User: The target is a DUF1257 domain-containing protein from Cyanophyceae.

Target sequence: MSHFQTLRSKLTDIELLKTCLRELGITVQTNTEVRGAGCQRIQADVVAVLEGGYDIGWSRNPNGSLDLVADLWGVASKHNIAELMSSINQKYMLNKTLTAIQQPGLQHARVQVMMQS

Starting nanobody, numbered sequentially along the chain: QVQLVESGGGLVQAGGSLRLSCAASRRTFRAILLAWFRQAPGKEREFVAKIRRRDGSTTYGDSVKGRFTISRDNAEYLVYLQMDSLKPEDTAVYYCAAILVYPGPLFDEIEDYWGQGTQVTVSS

The two are predicted to dock like this:
């Protein structure tokens, strides 16, 4: 596999992204390298460490958004990229909603219900 | 509906040449990356060549660099793999593949497509 692609995203909350990855059972590393084909490596702020020797990373842009960085062919050769990204998106949206409702007075009731699903 | 169909495989003598073709749908041909992979019996799938839509830049696996050339025909939605100076170790099923990226709600959607493969056999 030859090299890394950088894709834009609308994600802005890097801590929420880390939480989402961990809840999906994905090993998270920070401020480290994304594995690509052969010995190729590229730096990222957050790395989802995947089985099979290829990772997905995210790096913050100057505008505050997060770019996705990965050897897309490497990841696709070992994983269903569409399902993986859909899972991350769904978890991010859910946790973003949970964060918004964690105001005093409501958070225990809402969090308890969401955590059981 | 089939998105990628390979053709052009067959039996060829070592030192010979062969050109593989991959017919793509219009949508799949717009992929950001079009590539060839191969898989020999009992081995993992190996990257062969890729071509980027944006600037036409090409990348090759180390084992085929200098012998294989990837190219595309935008009018006919075809991707080619010209294989020269063939060796018995090039014997494999060759797959055409594509990665599409398009806008999604939080990040770009990524889809990958694979053809059924075409057999190339290089005799010594």
């Amino acid at each position: 596999m030859s090299h890394f692609q950088t894709l834009r995203s609308k994600l802005t909350d890097i801590e929420l992204l880390k939480t989402c990855l961990r809840e999906l059972g994905i090993t998270v590393q920070t401020n480290t390298e994304v594995r690509g084909a052969g010995c190729q490596r590229i730096q990222a702020d957050v790395v989802a460490v995947l089985e099979g020797g290829y990772d997905i990373g995210w790096s913050r842009n100057p505008n505050g958004s997060l770019d996705l960085v990965a050897d897309l062919w490497g990841v696709a050769s070992k994983h269903n990229i569409a399902e993986l990204m859909s899972s991350i998106n769904q978890k991010y949206m859910l946790n973003k909603t949970l964060t918004a409702i964690q105001q005093p007075g409501l958070q225990h009731a809402r969090v308890q219900v969401m955590m059981q699903s | 509906q089939v998105q990628l169909v390979e053709s052009g495989g067959g039996l060829v003598q070592a030192g010979g040449s062969l050109r593989l073709s991959c017919a793509a749908s219009r949508r799949t041909f717009r992929a950001i990356l079009l590539a060839w992979f191969r898989q020999a019996p009992g081995k993992e799938r190996e990257f062969v060549a890729k071509i980027r839509r944006r600037d036409g830049s090409t990348t090759y696996g180390d084992s085929v660099k200098g012998r294989f050339t990837i190219s595309r025909d935008n009018a006919e939605y075809l991707v080619y793999l010209q294989m020269d100076s063939l060796k018995p170790e090039d014997t494999a099923v060759y797959y055409c593949a594509a990665i599409l990226v398009y806008p999604g709600p939080l990040f770009d959607e990524i889809e990958d497509y694979w053809g059924q493969g075409t057999q190339v056999t290089v005799s010594s």

Advisor: All structures and binding effects discussed here are computed predictions rather than experimental measurements.

User: Is the binder with I to Y at position 32 predicted to improve on the starting design?

Advisor: Yes, an improvement, and it becomes the parent sequence. In CDR1, I32 only grazes target Q5 and L72. Y32 packs against both, reaches target L7 and hydrogen-bonds to Q5. Its longer ring and hydroxyl probably suit this partly polar patch.

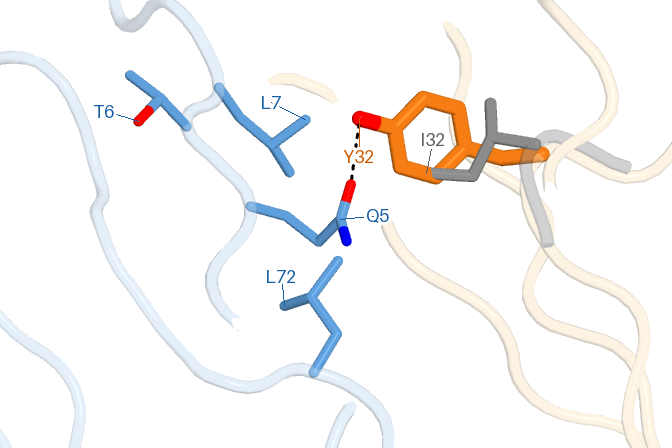
I to Y at position 32 near target Q5, L7 and L72, with the old side chain gray, the new one orange and target residues blue. These views use one predicted model apiece and draw its polar contacts as dashes; some don't hold up in repeat predictions, and the text doesn't count them.

User: Do L to I at position 34 and I to K at position 110 make a better binder?

Advisor: No, a far worse one is predicted. Binder L34 only brushes target W73, while I110 rests against target L7 and I81. The variant has no reliable placement. Charge at a hydrophobic contact is a plausible cause, but neither substitution is tested alone.

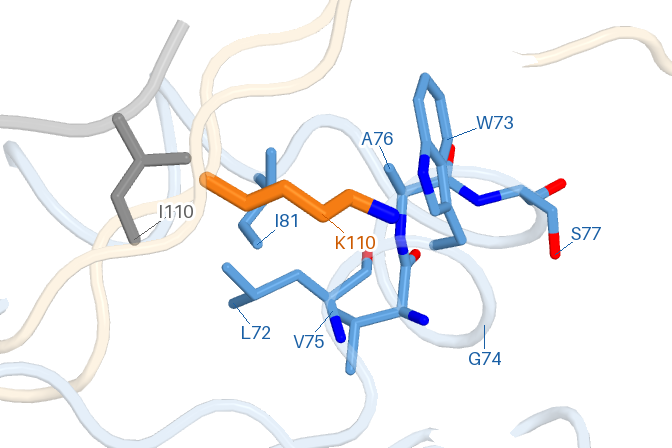
I to K at position 110, overlaid on the parent's pose near target L72, W73 and I81.

User: Does F to L at position 107 damage the interface?

Advisor: No, it is predicted to benefit binding, and it is kept. In CDR3, L107 retains the contacts of F107 with target L11, I88 and N89, while target M85 now meets binder I110 instead. The binder backbone at 106 and 107 gains hydrogen bonds to N89, suggesting that the smaller side chain lets the loop settle closer.

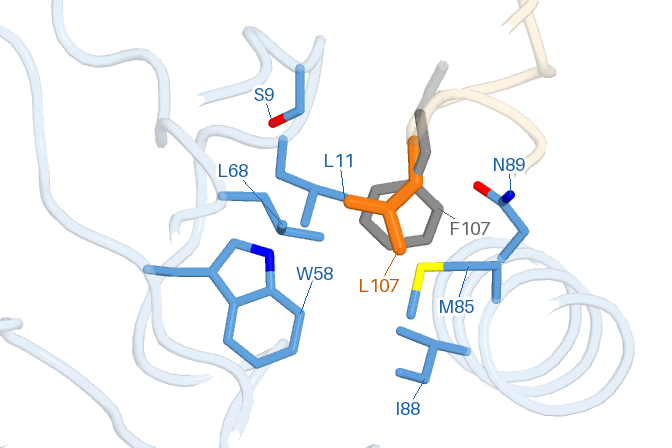
F to L at position 107 near target L11, M85, I88 and N89.

User: Is I to R at position 110 predicted to improve on the parent sequence?

Advisor: No, a large step backward. Binder I110 sits against target L7, I81 and M85, and with arginine no dependable complex emerges. This hydrophobic patch probably cannot accommodate a long, charged side chain.

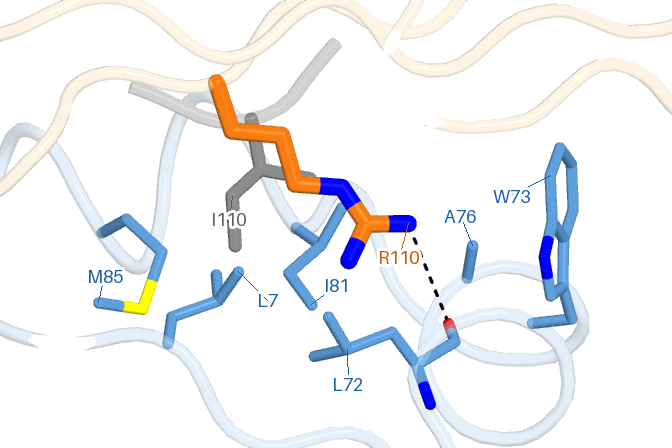
I to R at position 110 near target L7, I81 and M85.

User: Does D to E at position 108 make a better binder?

Advisor: No, it is predicted to be worse. Binder D108 skims target L7, R8, M85 and N89. E108 skims only the first three, and binder L107 gains contact with M85. These small shifts do not explain the decline.

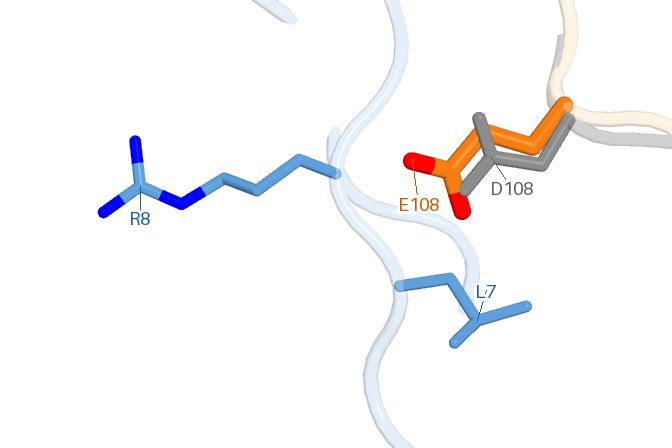
D to E at position 108 near target L7 and R8.

User: Does D to L at position 108 harm the interface?

Advisor: Yes, binding is expected to suffer. L108 packs against target L7 and S9, but binder L106 loses its packing with target K10 and L11 and its backbone hydrogen bond to N89. The local gain seems to disturb the neighboring loop.

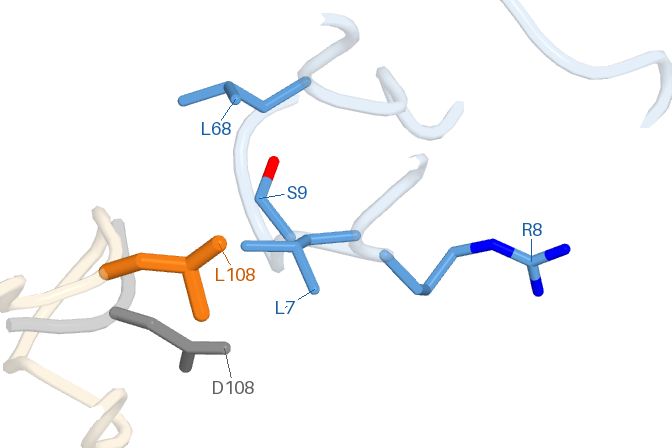
D to L at position 108 near target L7, R8 and S9.

User: Are P to V at position 105 and I to P at position 110 together a predicted improvement?

Advisor: No, a major setback. In the parent sequence, P105 touches target M93, and I110 covers target L7, I81 and M85. The variant cannot be placed with confidence. Removing one proline and adding another may reshape CDR3, though their effects cannot be separated.

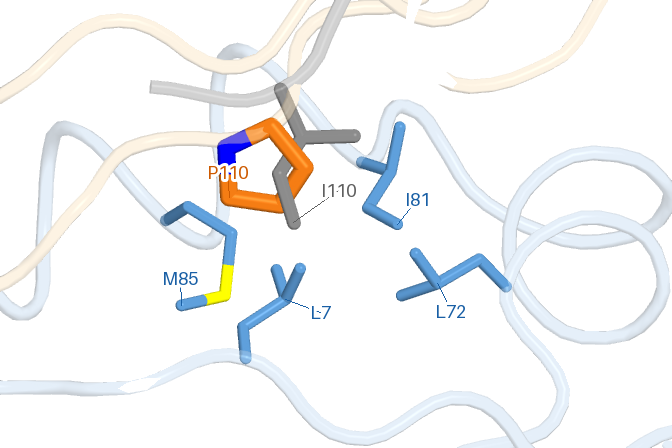
I to P at position 110 near target L7, I81 and M85.

User: Does E to V at position 109 make a better binder?

Advisor: No, it is predicted to be about the same, so E109 stays. The glutamate lightly touches target S86 and N89, and valine makes no lasting contact, so little appears to be at stake.

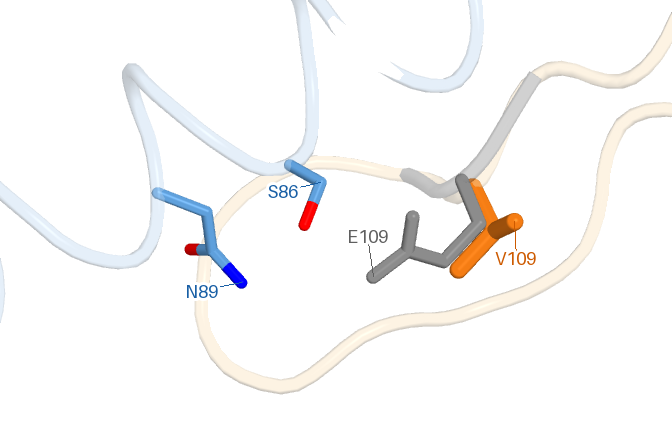
E to V at position 109 near target S86 and N89.

User: Does I to V at position 99 damage the interface?

Advisor: Yes, predicted binding suffers greatly. In CDR3, I99 spans target L72 and W73. Valine, one carbon smaller, reaches only W73, which suggests that hydrophobic reach to L72 matters.

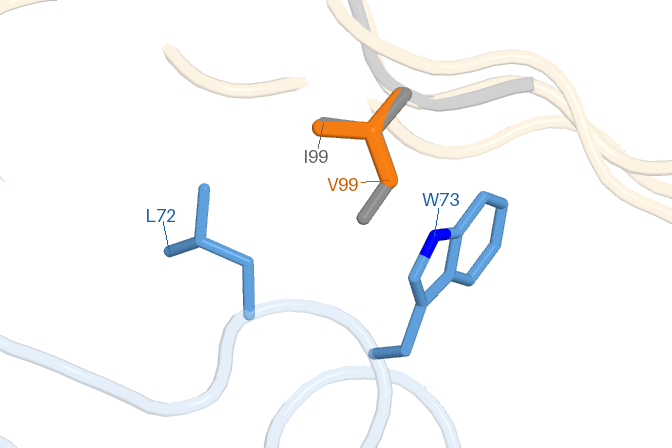
I to V at position 99 near target L72 and W73.

User: Is L to G at position 106 predicted to improve on the parent sequence?

Advisor: Yes, an improvement, and it carries forward. Glycine gives up leucine's packing against target K10, L11, Y92 and M93 but keeps the backbone hydrogen bonds to K10 and N89. Binder G104 adds another to K10. A more flexible loop may align its backbone better.

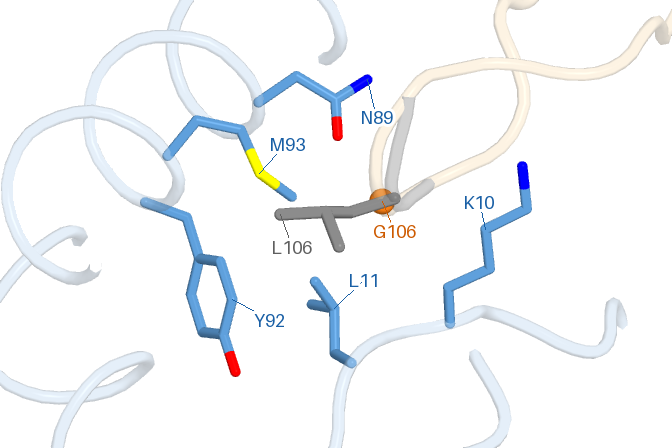
L to G at position 106 near target K10, N89, Y92 and M93.

User: Do A to T at position 35 and I to L at position 99 make a better binder?

Advisor: Yes, they are predicted to, and both are kept. In CDR1, T35 preserves alanine's packing against target W73 and adds a hydrogen bond to it. Binder L99 still spans target L72 and W73. Binder D112 gains contact with W73 as binder L33 loses it. Neither substitution can be credited alone.

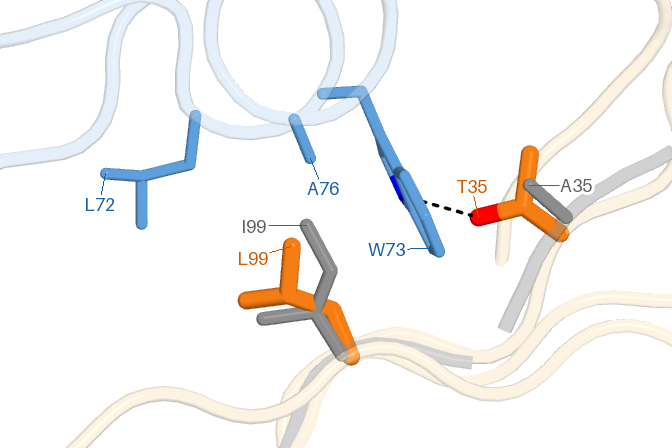
A to T at position 35 and I to L at position 99 near target L72, W73 and A76.

User: Do G to N at position 106 and D to W at position 112 harm the interface?

Advisor: Yes, binding is expected to suffer severely. Binder G106 bonds through its backbone to target K10 and N89, and D112 lies against target W73 and A76. The variant yields no trustworthy arrangement. Tryptophan might crowd the target helix, but either substitution could be responsible.

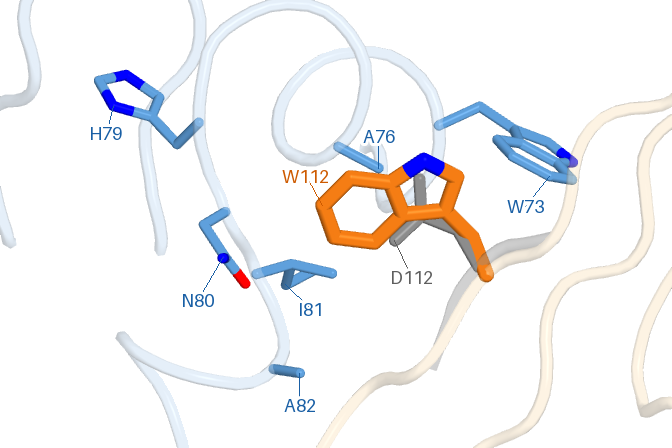
D to W at position 112, overlaid on the parent's pose near target W73, A76 and I81.

User: Is D to Y at position 108 a predicted improvement?

Advisor: No, a step backward. Where aspartate makes only glancing contact, tyrosine packs against target L7, R8 and S9 and forms hydrogen bonds with R8 and N89. Binder E109 and I110 also gain contacts. However, binder G104 and G106 lose their hydrogen bonds to target K10, and L107 leaves target W58. As with leucine here, the losses along the loop may outweigh the gains.

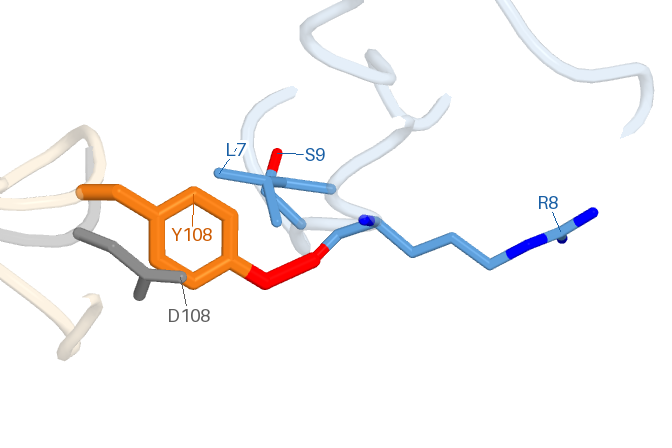
D to Y at position 108 near target L7, R8 and S9.

User: Does G to L at position 106 now make a better binder?

Advisor: No, a worse one is predicted. Leucine regains its packing against target K10, L11, Y92 and M93, but binder G104 loses its hydrogen bond to K10. Binder P105 and L107 lose packing with target N89 and W58, respectively. Leucine seems to fit at its neighbors' expense.

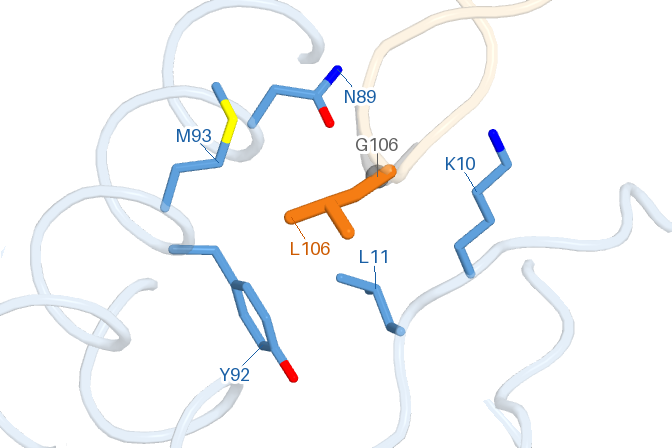
G to L at position 106 near target K10, L11, Y92 and M93.

User: Do T to I at position 35 and G to Y at position 106 damage the interface?

Advisor: No, they are predicted to benefit binding, and both join the parent sequence. Binder I35 packs against target W73 without threonine's hydrogen bond. Y106 keeps both of glycine's backbone bonds and covers target K10, L11, Y92, M93 and K96, so a large side chain can fit here.

Elsewhere, binder R45 and K50 hydrogen-bond to the target backbone at S77 and H3, respectively. Target W73 gains binder F47 but loses A97 and L99, and binder L107 stops packing against target N89. The credit belongs to the pair.

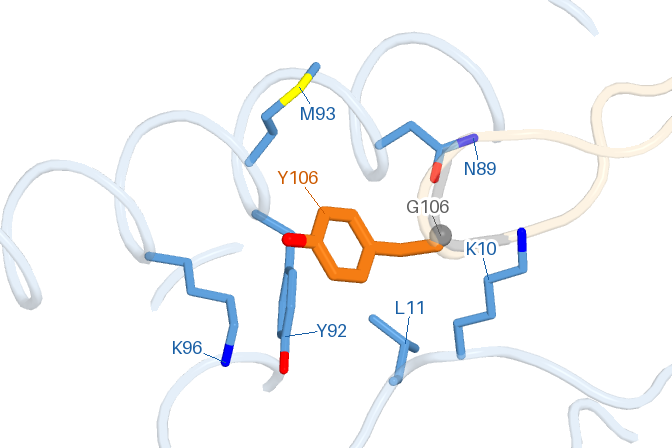
G to Y at position 106 near target K10, Y92, M93 and K96.

User: Is Y to G at position 32 predicted to improve on the parent sequence?

Advisor: No, a large step backward. Tyrosine's packing against target Q5, L7 and L72 disappears. Binder L33, R45 and F47 also lose interactions, although A97 and L99 regain target W73. The ring probably helps seat the whole binder.

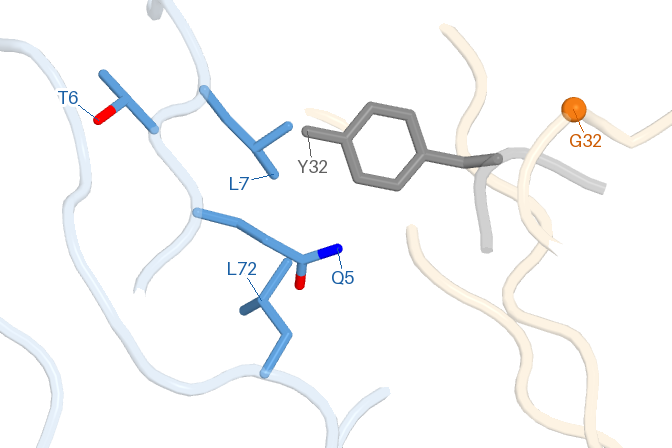
Y to G at position 32 near target Q5, L7 and L72.

User: Which design is best overall?

Advisor: It carries Y32, I35, L99, Y106 and L107, and is predicted to bind far better than the starting design, with a confidently modelled interface.

Final sequence: QVQLVESGGGLVQAGGSLRLSCAASRRTFRAYLLIWFRQAPGKEREFVAKIRRRDGSTTYGDSVKGRFTISRDNAEYLVYLQMDSLKPEDTAVYYCAALLVYPGPYLDEIEDYWGQGTQVTVSS

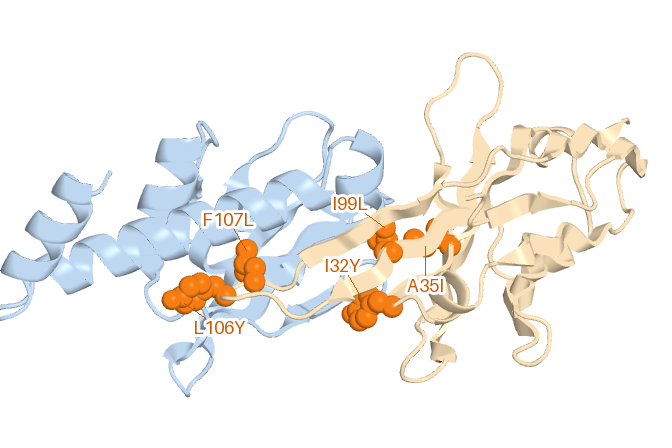
The whole final complex, with the target pale blue, the binder pale orange and side chains that differ from the start as orange spheres.

User: What does this target want from a binder?

Advisor: The predictions favor hydrophobic packing supported by backbone hydrogen bonds. On the binder, that means tyrosine at 32 for target Q5, L7 and L72, leucine or isoleucine at 99 to reach L72, and isoleucine at 110 for target I81 and M85. Binder I35 and framework F37, R45 and F47 surround target W73, while binder E44 forms a salt bridge with target K78.

In CDR3, they favor leucine over phenylalanine at 107 and a backbone at 106 that bonds to target K10 and N89. Glycine serves at 106, as does tyrosine alongside I35, while leucine does less well than glycine.

They disfavor stripping the ring from 32, shortening 99, placing positive charge at 110, and replacing binder D108 with glutamate, leucine or tyrosine, even when that adds contacts.